User: The target is a ClpX-type ZB domain-containing protein from Planctomycetota: MFREGANPDSMDMNDVLCDFCHAVWKEDIPMVEGHRGSCICGKCLRMAWGVVVSNKMNDSQGEATCRMCLEKREDPCYQSPAYEDALICRRCIRMSAHTLRIDDDGAWEMPERSDRVAE

The starting design is a 94-residue minibinder: MSEKERLLKLAEEAEKRLKKGEDKSDIAVFFFLSIRKIGKKLGIGDKDLQKLRKKSKNLKEFIKNSKKLAKKLKKNPNDKKLKKLAKEFIKKLN

Folding the sequences together gives this model.
Amino acid sequence: MFREGANPDSMDMNDVLCDFCHAVWKEDIPMVEGHRGSCICGKCLRMAWGVVVSNKMNDSQGEATCRMCLEKREDPCYQSPAYEDALICRRCIRMSAHTLRIDDDGAWEMPERSDRVAE
Amino acid sequence: MSEKERLLKLAEEAEKRLKKGEDKSDIAVFFFLSIRKIGKKLGIGDKDLQKLRKKSKNLKEFIKNSKKLAKKLKKNPNDKKLKKLAKEFIKKLN
């Protein structure tokens, strides 16, 4: 998210926040952009992966809209514990994780086997 | 597609969104996150991007200068010189 009251004509990295924890975008904090300036940081993405992909939980209670794609999804969603209106759907979790895995800044690793469904 | 080509297409997309009247804050977040990712792969660090940002008087000029940078880099076939060319381009902005 863009910092409230900041000027887009004179912005810097400090004006970009994670929608899910409000952490400021810094050099060592990985960030993935969604639609309409929405953002998820690597720490929140790891938590979202754990809840939705690994544990197959769904924080959505019906008519929730994904913050990242802005669509009402049938997919399970992670909900920020700090900002209840910030939800991310499973598809956006997977796409965002793939984006960070490709990024060579070294800030993200895919969760280990403990995050997988036991077969 | 090369990272030089990705930078040009990014700038063109940002220009389209400005012309459509999309929210400047949305465009700014999109552009800055995207150009940083492409810049890393081109050897353009955060300090150089901040100089380009600061030497641009507004968002529209930031996008335009990034487009000019992309065009300059695309003219050079030697990828080993891209960082030097980018630094020189940014230094010569007013």
């Amino acid at each position: 998210m863009f910092r409230e009251g900041a000027n887009p004509d004179s912005m810097d990295m400090n004006d970009v926040l994670c929608d899910f924890c409000h952490a400021v975008w810094k050099e060592d904090i990985p960030m993935v952009e969604g639609h309409r300036g929405s953002c998820i940081c690597g720490k929140c993405l790891r938590m979202a992966w754990g809840v939705v992909v690994s544990n197959k939980m769904n924080d959505s209670q019906g008519e929730a809209t994904c913050r990242m794609c802005l669509e009402k999804r049938e997919d399970p969603c992670y909900q920020s514990p700090a900002y209840e209106d910030a939800l991310i759907c499973r598809r956006c979790i997977r796409m965002s994780a793939h984006t960070l895995r490709i990024d060579d800044d070294g800030a993200w690793e895919m969760p280990e086997r403990s995050d997988r469904v036991a077969e | 597609m090369s990272e030089k080509e990705r930078l040009l297409k990014l700038a063109e997309e940002a220009e389209k969104r400005l012309k459509k009247g999309e929210d400047k804050s949305d465009i700014a977040v999109f552009f800055f996150l995207s150009i940083r990712k492409i810049g890393k792969k081109l050897g353009i660090g955060d300090k150089d991007l901040q100089k380009l940002r600061k030497k641009s008087k507004n968002l529209k000029e930031f996008i335009k200068n990034s487009k000019k940078l992309a065009k300059k880099l695309k003219k050079n076939p030697n990828d080993k010189k891209l960082k030097k060319l980018a630094k020189e381009f940014i230094k010569k902005l007013n």

How does it sit on the target?

Advisor: All structures and binding outcomes here are computed, not measured in a laboratory. The binder's second helix lays Ala28, Val29, Phe32 and Leu33 across a largely hydrophobic target patch that includes Phe2, Pro8, Met11, Met13, Val16, Trp25 and Met31. At one edge, binder Lys24, Arg53, Asn58 and Leu59 gather around target Asp9. At another, binder Arg36 and Asp46 lie near target Glu27.

User: Do F30R and L33I together reduce the binder's affinity?

Advisor: Yes, predicted affinity drops sharply. On the binder's second helix, Phe30 rests against target Glu33, and Leu33 against target Trp25, Met31 and Glu33. The variant cannot be placed reliably, so there are no new contacts to interpret, and neither swap can be singled out.

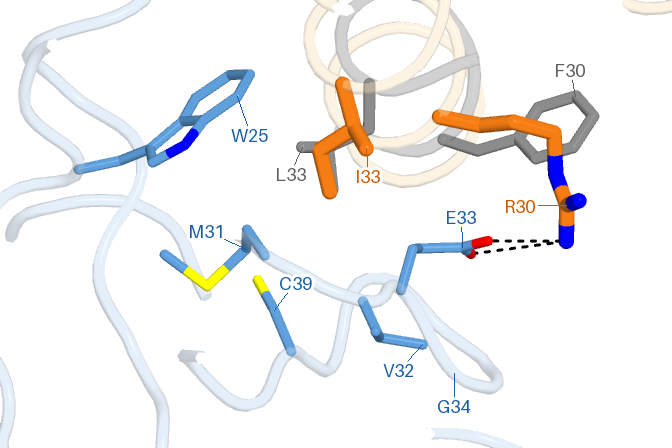
L33I and F30R near target Trp25, Met31 and Glu33, with old side chains gray, new ones orange and target residues blue. Each close-up shows one of several predicted models, with close polar atoms joined by dashes; only those that persist from model to model count as bonds in the text.

User: Can the S25Q and F32I variant out-bind the running best?

Advisor: No, it is predicted to fall short. Binder Gln25 keeps serine's contact with target Phe2 and adds Pro8. Binder Ile32 keeps target Met11, Met13 and Trp25 but loses Asp12. The smaller side chain may fill this patch less well, though the paired swaps leave that uncertain.

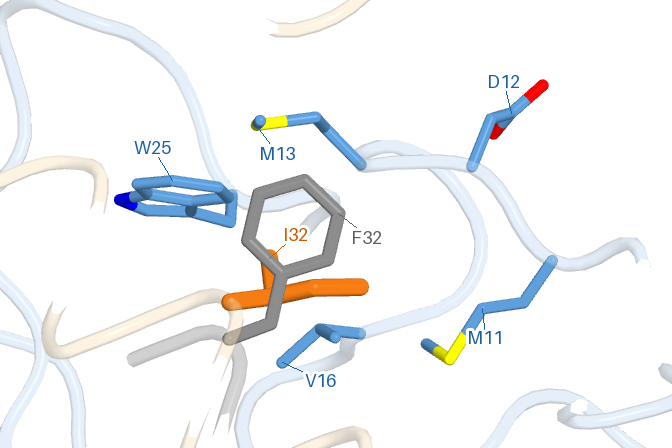
F32I among target Met11, Asp12, Met13 and Trp25.

User: Is the V29N and K37F variant worse at binding than the running best?

Advisor: Yes, far worse in the prediction. Binder Val29 nestles against target Phe2, Val16 and Gly37, while binder Lys37 only grazes the target. No dependable binding arrangement emerges for the variant. Burying a polar amide at 29 could be costly, but Phe37 may contribute too.

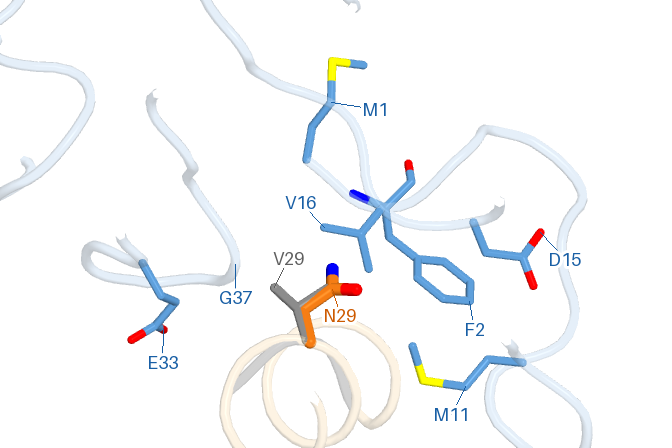
V29N, laid onto the earlier design's pose, near target Phe2, Val16 and Gly37.

User: Is F32T with R53T a neutral change for binding?

Advisor: Yes, it is computed to be about neutral, so the starting design stays. Binder Thr32 touches target Met13 and Val16, giving up the ring's contacts with Met11, Asp12 and Trp25. On the binder's third helix, Thr53 trades arginine's hydrogen bond to the target Asp9 backbone for packing against Met11 and Met13, which may compensate.

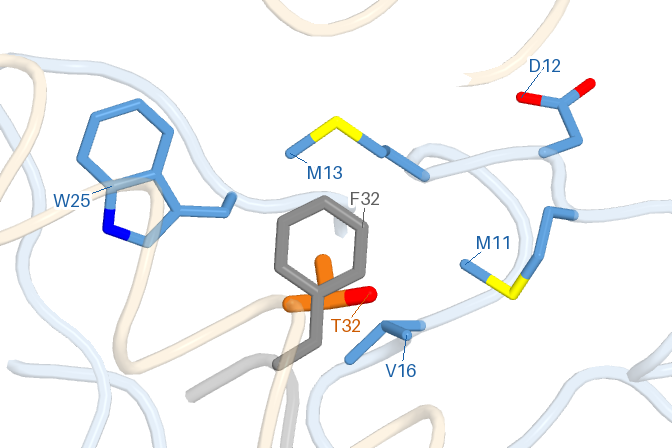
F32T beside target Met11, Met13, Val16 and Trp25.

User: Do D46H and N58Q reduce affinity?

Advisor: Yes, the expected loss is large. Binder Asp46 sits near the like charge of target Glu27, and Asn58, in a binder loop, touches target Asp9. Removing a repulsion ought to help, yet the variant has no trustworthy placement, and the contacts don't explain why.

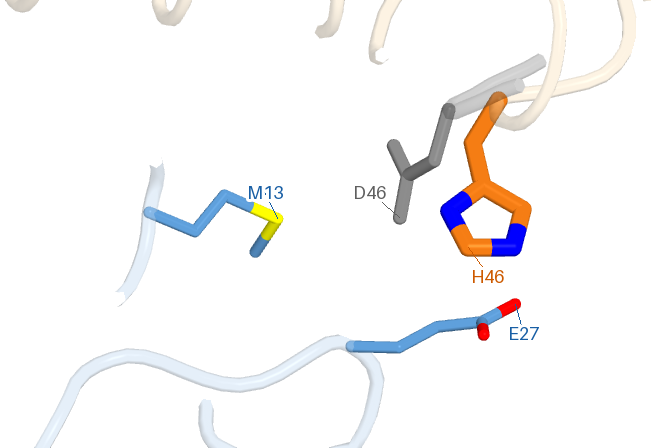
D46H, superimposed on the earlier design's pose, near target Met13 and Glu27.

User: Can F30R alone out-bind the running best?

Advisor: No, its modelled binding is weaker. Binder Arg30 keeps phenylalanine's contact with target Glu33 and adds a salt bridge to it, but binder Val29 loses target Val16. In this setting, the charge pair may not repay the disturbed packing.

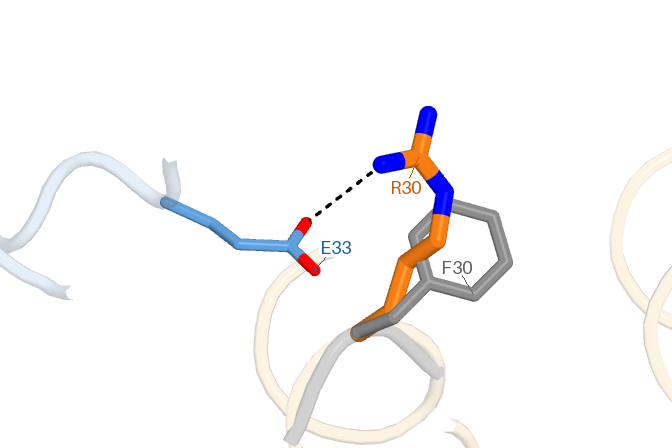
F30R beside target Glu33.

User: Does the K24Y and V29S variant bind worse than the running best?

Advisor: Yes, it is predicted to be much worse. Binder Tyr24 still touches target Pro8 but cannot make lysine's salt bridge to Asp9. Binder Ser29 keeps only target Gly37, losing Phe2 and Val16. The backbone hydrogen bond from binder Leu59 to target Asp9 also disappears, so both polar anchoring and hydrophobic packing probably suffer.

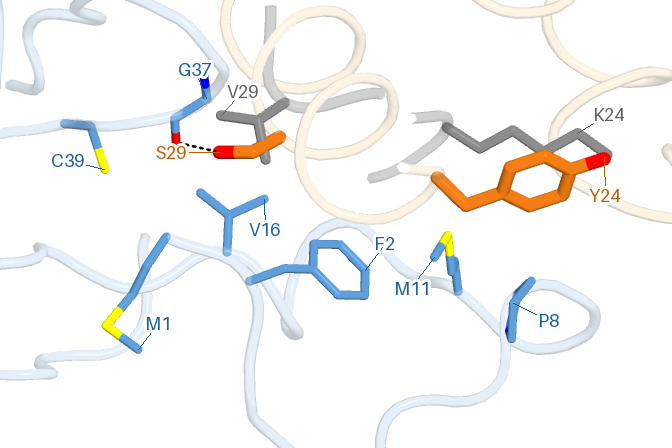
V29S and K24Y near target Phe2, Pro8, Val16 and Gly37.

User: Is K37I with R53N neutral?

Advisor: No, it is strongly detrimental to predicted binding. Binder Ile37 settles against target Asp103, which lysine only brushed. Binder Asn53 hydrogen-bonds to the target Met11 backbone, replacing arginine's contacts with Asp9 and Ser10. That loss alone is a doubtful explanation, since the Thr53 variant tolerates it.

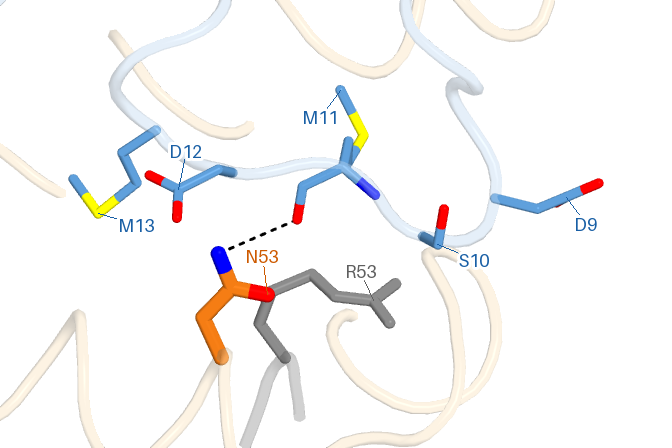
R53N alongside target Asp9, Ser10 and Met11.

User: Do A28I and L33I reduce affinity?

Advisor: No, they raise predicted affinity, and both enter the running best. Binder Ile28 meets target Pro8 and Met11 as alanine did, with more hydrophobic surface. Binder Ile33 keeps leucine's partners and adds target Val32. Binder Asp23 also gains a salt bridge to target Arg36, and binder Asp26 a hydrogen bond to its backbone. The helix may fit more snugly, though neither swap can take sole credit.

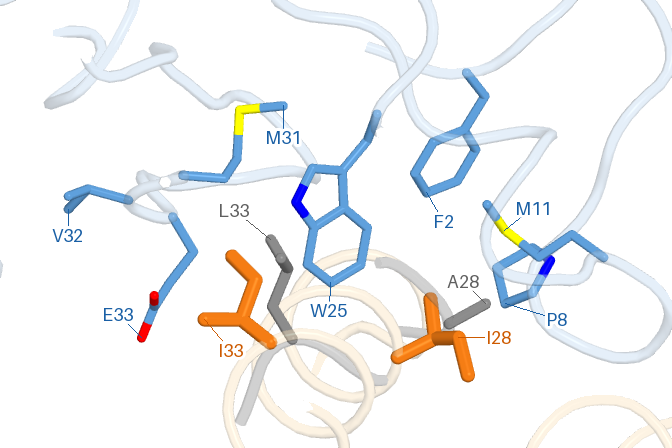
L33I and A28I against target Pro8, Met11, Trp25, Met31 and Val32.

User: Can the R36Y variant out-bind this running best?

Advisor: No, it is computed to fall far short. Binder Arg36 lies along target Met13, Trp25, Lys26 and Glu27, hydrogen-bonding to the Lys26 backbone. With tyrosine, the binder's position becomes uncertain. Perhaps arginine's positive charge was offsetting the repulsion between binder Asp46 and target Glu27.

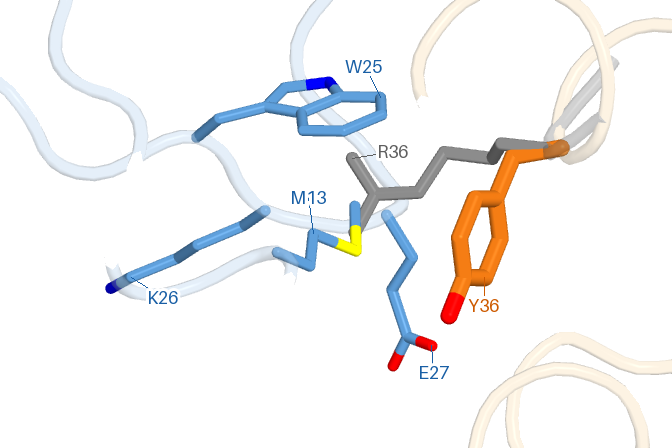
R36Y near target Met13, Trp25, Lys26 and Glu27.

User: Is the I33V and R36H variant worse at binding?

Advisor: Yes, far worse as modelled, with no convincing placement. Valine shortens binder residue 33 where isoleucine meets target Trp25 and the Met31 to Glu33 strand. Histidine lacks the reach and dependable charge of binder Arg36. Either could be responsible.

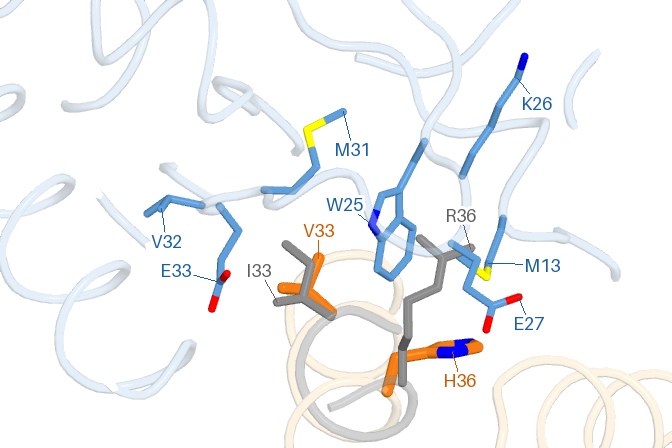
I33V and R36H near target Trp25, Glu27, Met31 and Glu33.

User: Is R36Y with D46F a neutral change?

Advisor: No, it benefits predicted binding, and both swaps carry forward. Binder Tyr36 retains only target Met13 and Trp25, but binder Phe46 covers target Met13, Trp25, Lys26 and Glu27, where aspartate met just Glu27 and its like charge. Since R36Y alone fares badly, D46F makes the difference alongside tyrosine, probably by removing the repulsion and covering the surface arginine vacates.

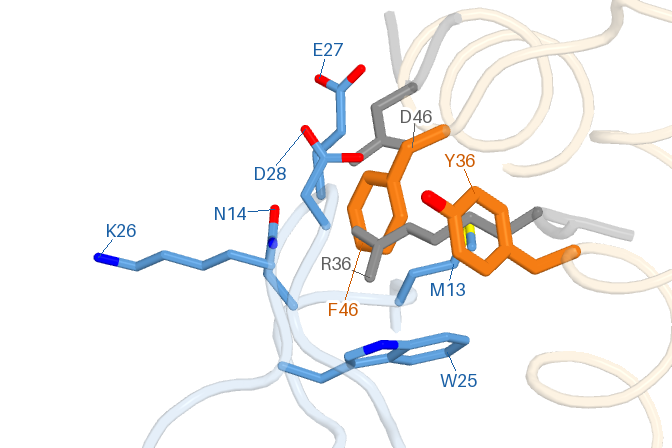
R36Y and D46F beside target Met13, Trp25, Lys26 and Glu27.

User: Do K54R and L59Y reduce affinity?

Advisor: Yes, computed affinity falls steeply. Binder Lys54 hardly reaches target Asp12, whereas Leu59, on the binder's fourth helix, touches target Asp9 and hydrogen-bonds to it through the backbone. A bulky tyrosine might upset that fit, but without a reliable structure for the variant complex this is a guess.

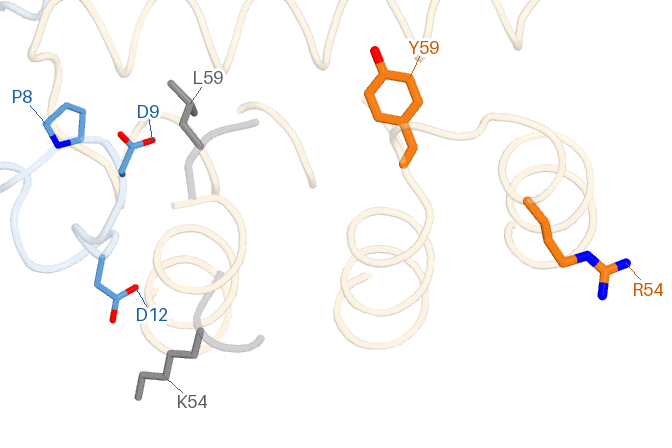
L59Y and K54R, laid onto the earlier design's pose, near target Pro8, Asp9 and Asp12.

User: Can the Y36N and F46Q variant out-bind the running best?

Advisor: No, the prediction is roughly a tie, so the aromatic pair stays. Binder Asn36 keeps only target Trp25. Binder Gln46 keeps target Met13 and Glu27 and adds a hydrogen bond to the Glu27 backbone. Both pairs leave position 46 uncharged, suggesting that removing the acid matters more than having rings.

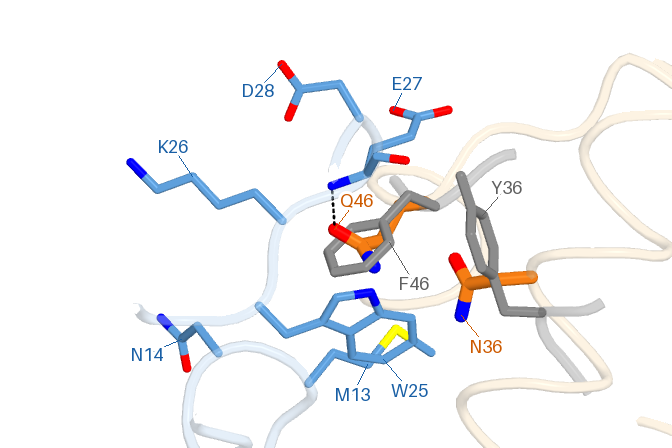
F46Q and Y36N near target Met13, Trp25 and Glu27.

User: Is the D26T and V29L variant worse at binding?

Advisor: No, the two are expected to be comparable, and neither swap is kept. Binder Thr26 loses aspartate's salt bridge to target Arg36, while binder Leu29 keeps target Val16 and Gly37 and also reaches Phe2. Extra hydrophobic contact may balance the lost charge pair.

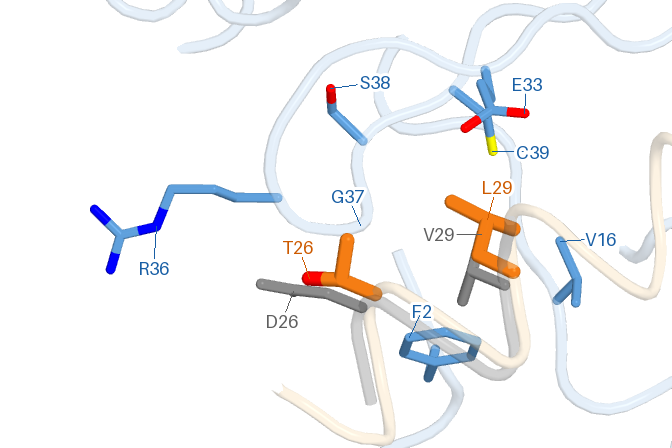
V29L and D26T near target Phe2, Val16, Arg36 and Gly37.

User: Is I33M with L59K neutral for binding?

Advisor: No, it is predicted to be very detrimental. In the running best, binder Ile33 presses on target Trp25 and Glu33, and binder Leu59 on target Asp9. Both replacements are longer and more flexible, and lysine adds a charge, but the variant's placement is too uncertain to show what matters.

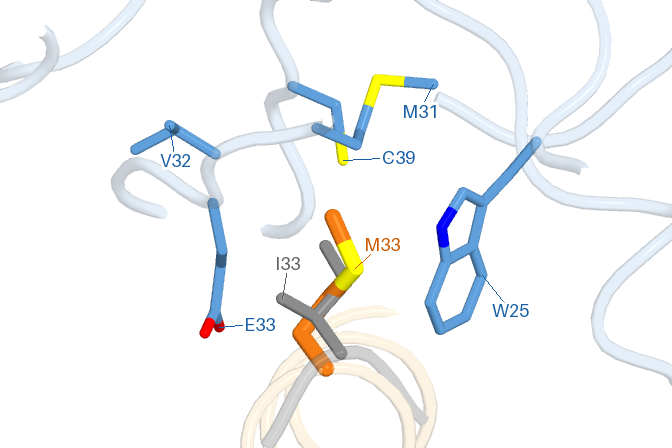
I33M among target Trp25, Met31, Val32 and Glu33.

User: Does F30R reduce affinity when made on the present running best?

Advisor: No, it raises modelled affinity and is kept. Binder Phe30 now only skims target Glu33, whereas Arg30 lies against it, forms a salt bridge and hydrogen-bonds to the target Gly34 backbone. Binder Tyr36 also gains a hydrogen bond to the target Asp28 backbone. On the starting design, this swap makes no Gly34 bond and replaces a better-seated ring, which may explain the reversal.

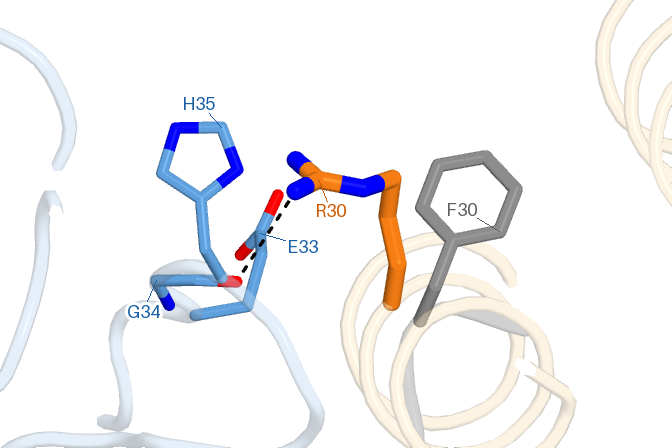
F30R beside target Glu33, Gly34 and His35.

User: Can the D23N variant out-bind the running best?

Advisor: No, it falls short in the prediction. Asp23, in a binder loop, makes only glancing contact with target Arg36, and Asn23 has no consistent partner. Lost charge attraction is plausible, but the contacts say little.

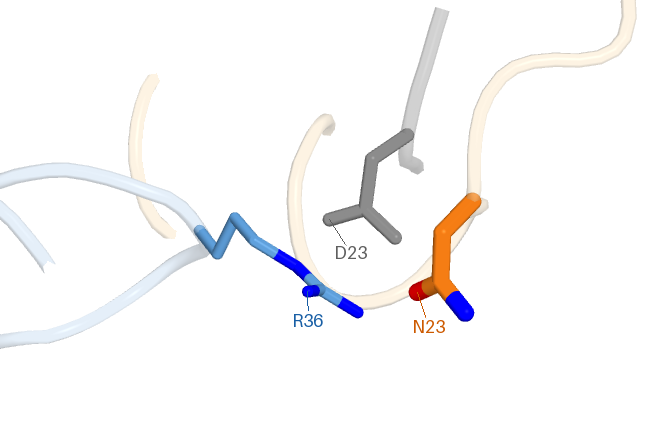
D23N near target Arg36.

User: Which design is best overall?

Advisor: The one carrying A28I, F30R, L33I, R36Y and D46F. It is predicted to bind far better than the start, with a confidently modelled interface: MSEKERLLKLAEEAEKRLKKGEDKSDIIVRFFISIYKIGKKLGIGFKDLQKLRKKSKNLKEFIKNSKKLAKKLKKNPNDKKLKKLAKEFIKKLN

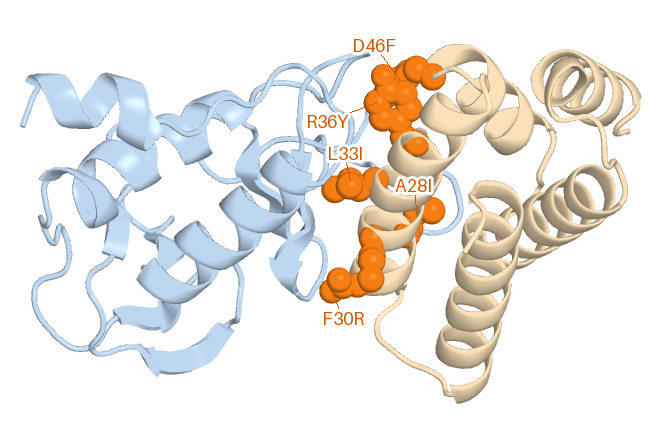
The whole final complex, with the target pale blue, the binder pale orange and side chains that differ from the start as orange spheres.

User: What does this target want from a binder?

Advisor: The predictions favor a hydrophobic face on the binder's second helix: Ile28 against target Pro8 and Met11, Val29 by target Phe2 and Gly37, Phe32 over target Met11, Met13 and Trp25, and Ile33 against target Trp25 and Met31. Binder Leu29 and Thr32 are each tolerated with a partner swap.

Near target Glu27, they favor an uncharged binder residue 46 matched to residue 36, either Phe46 with Tyr36 or Gln46 with Asn36. Around the rim, they favor complementary charges: binder Lys24 with target Asp9, binder Lys37 with target Asp103, binder Asp23 near target Arg36, and, once the other swaps are in place, binder Arg30 with target Glu33. Binder Gln50, Arg53 and the Leu59 backbone add hydrogen bonds to the target loop from Asp9 to Asp12.

The predictions argue against replacing binder Arg36 while Asp46 remains, or neutralizing Asp23. Small polar residues at binder position 29 and replacements for Leu59 also look risky, though that evidence comes only from paired swaps.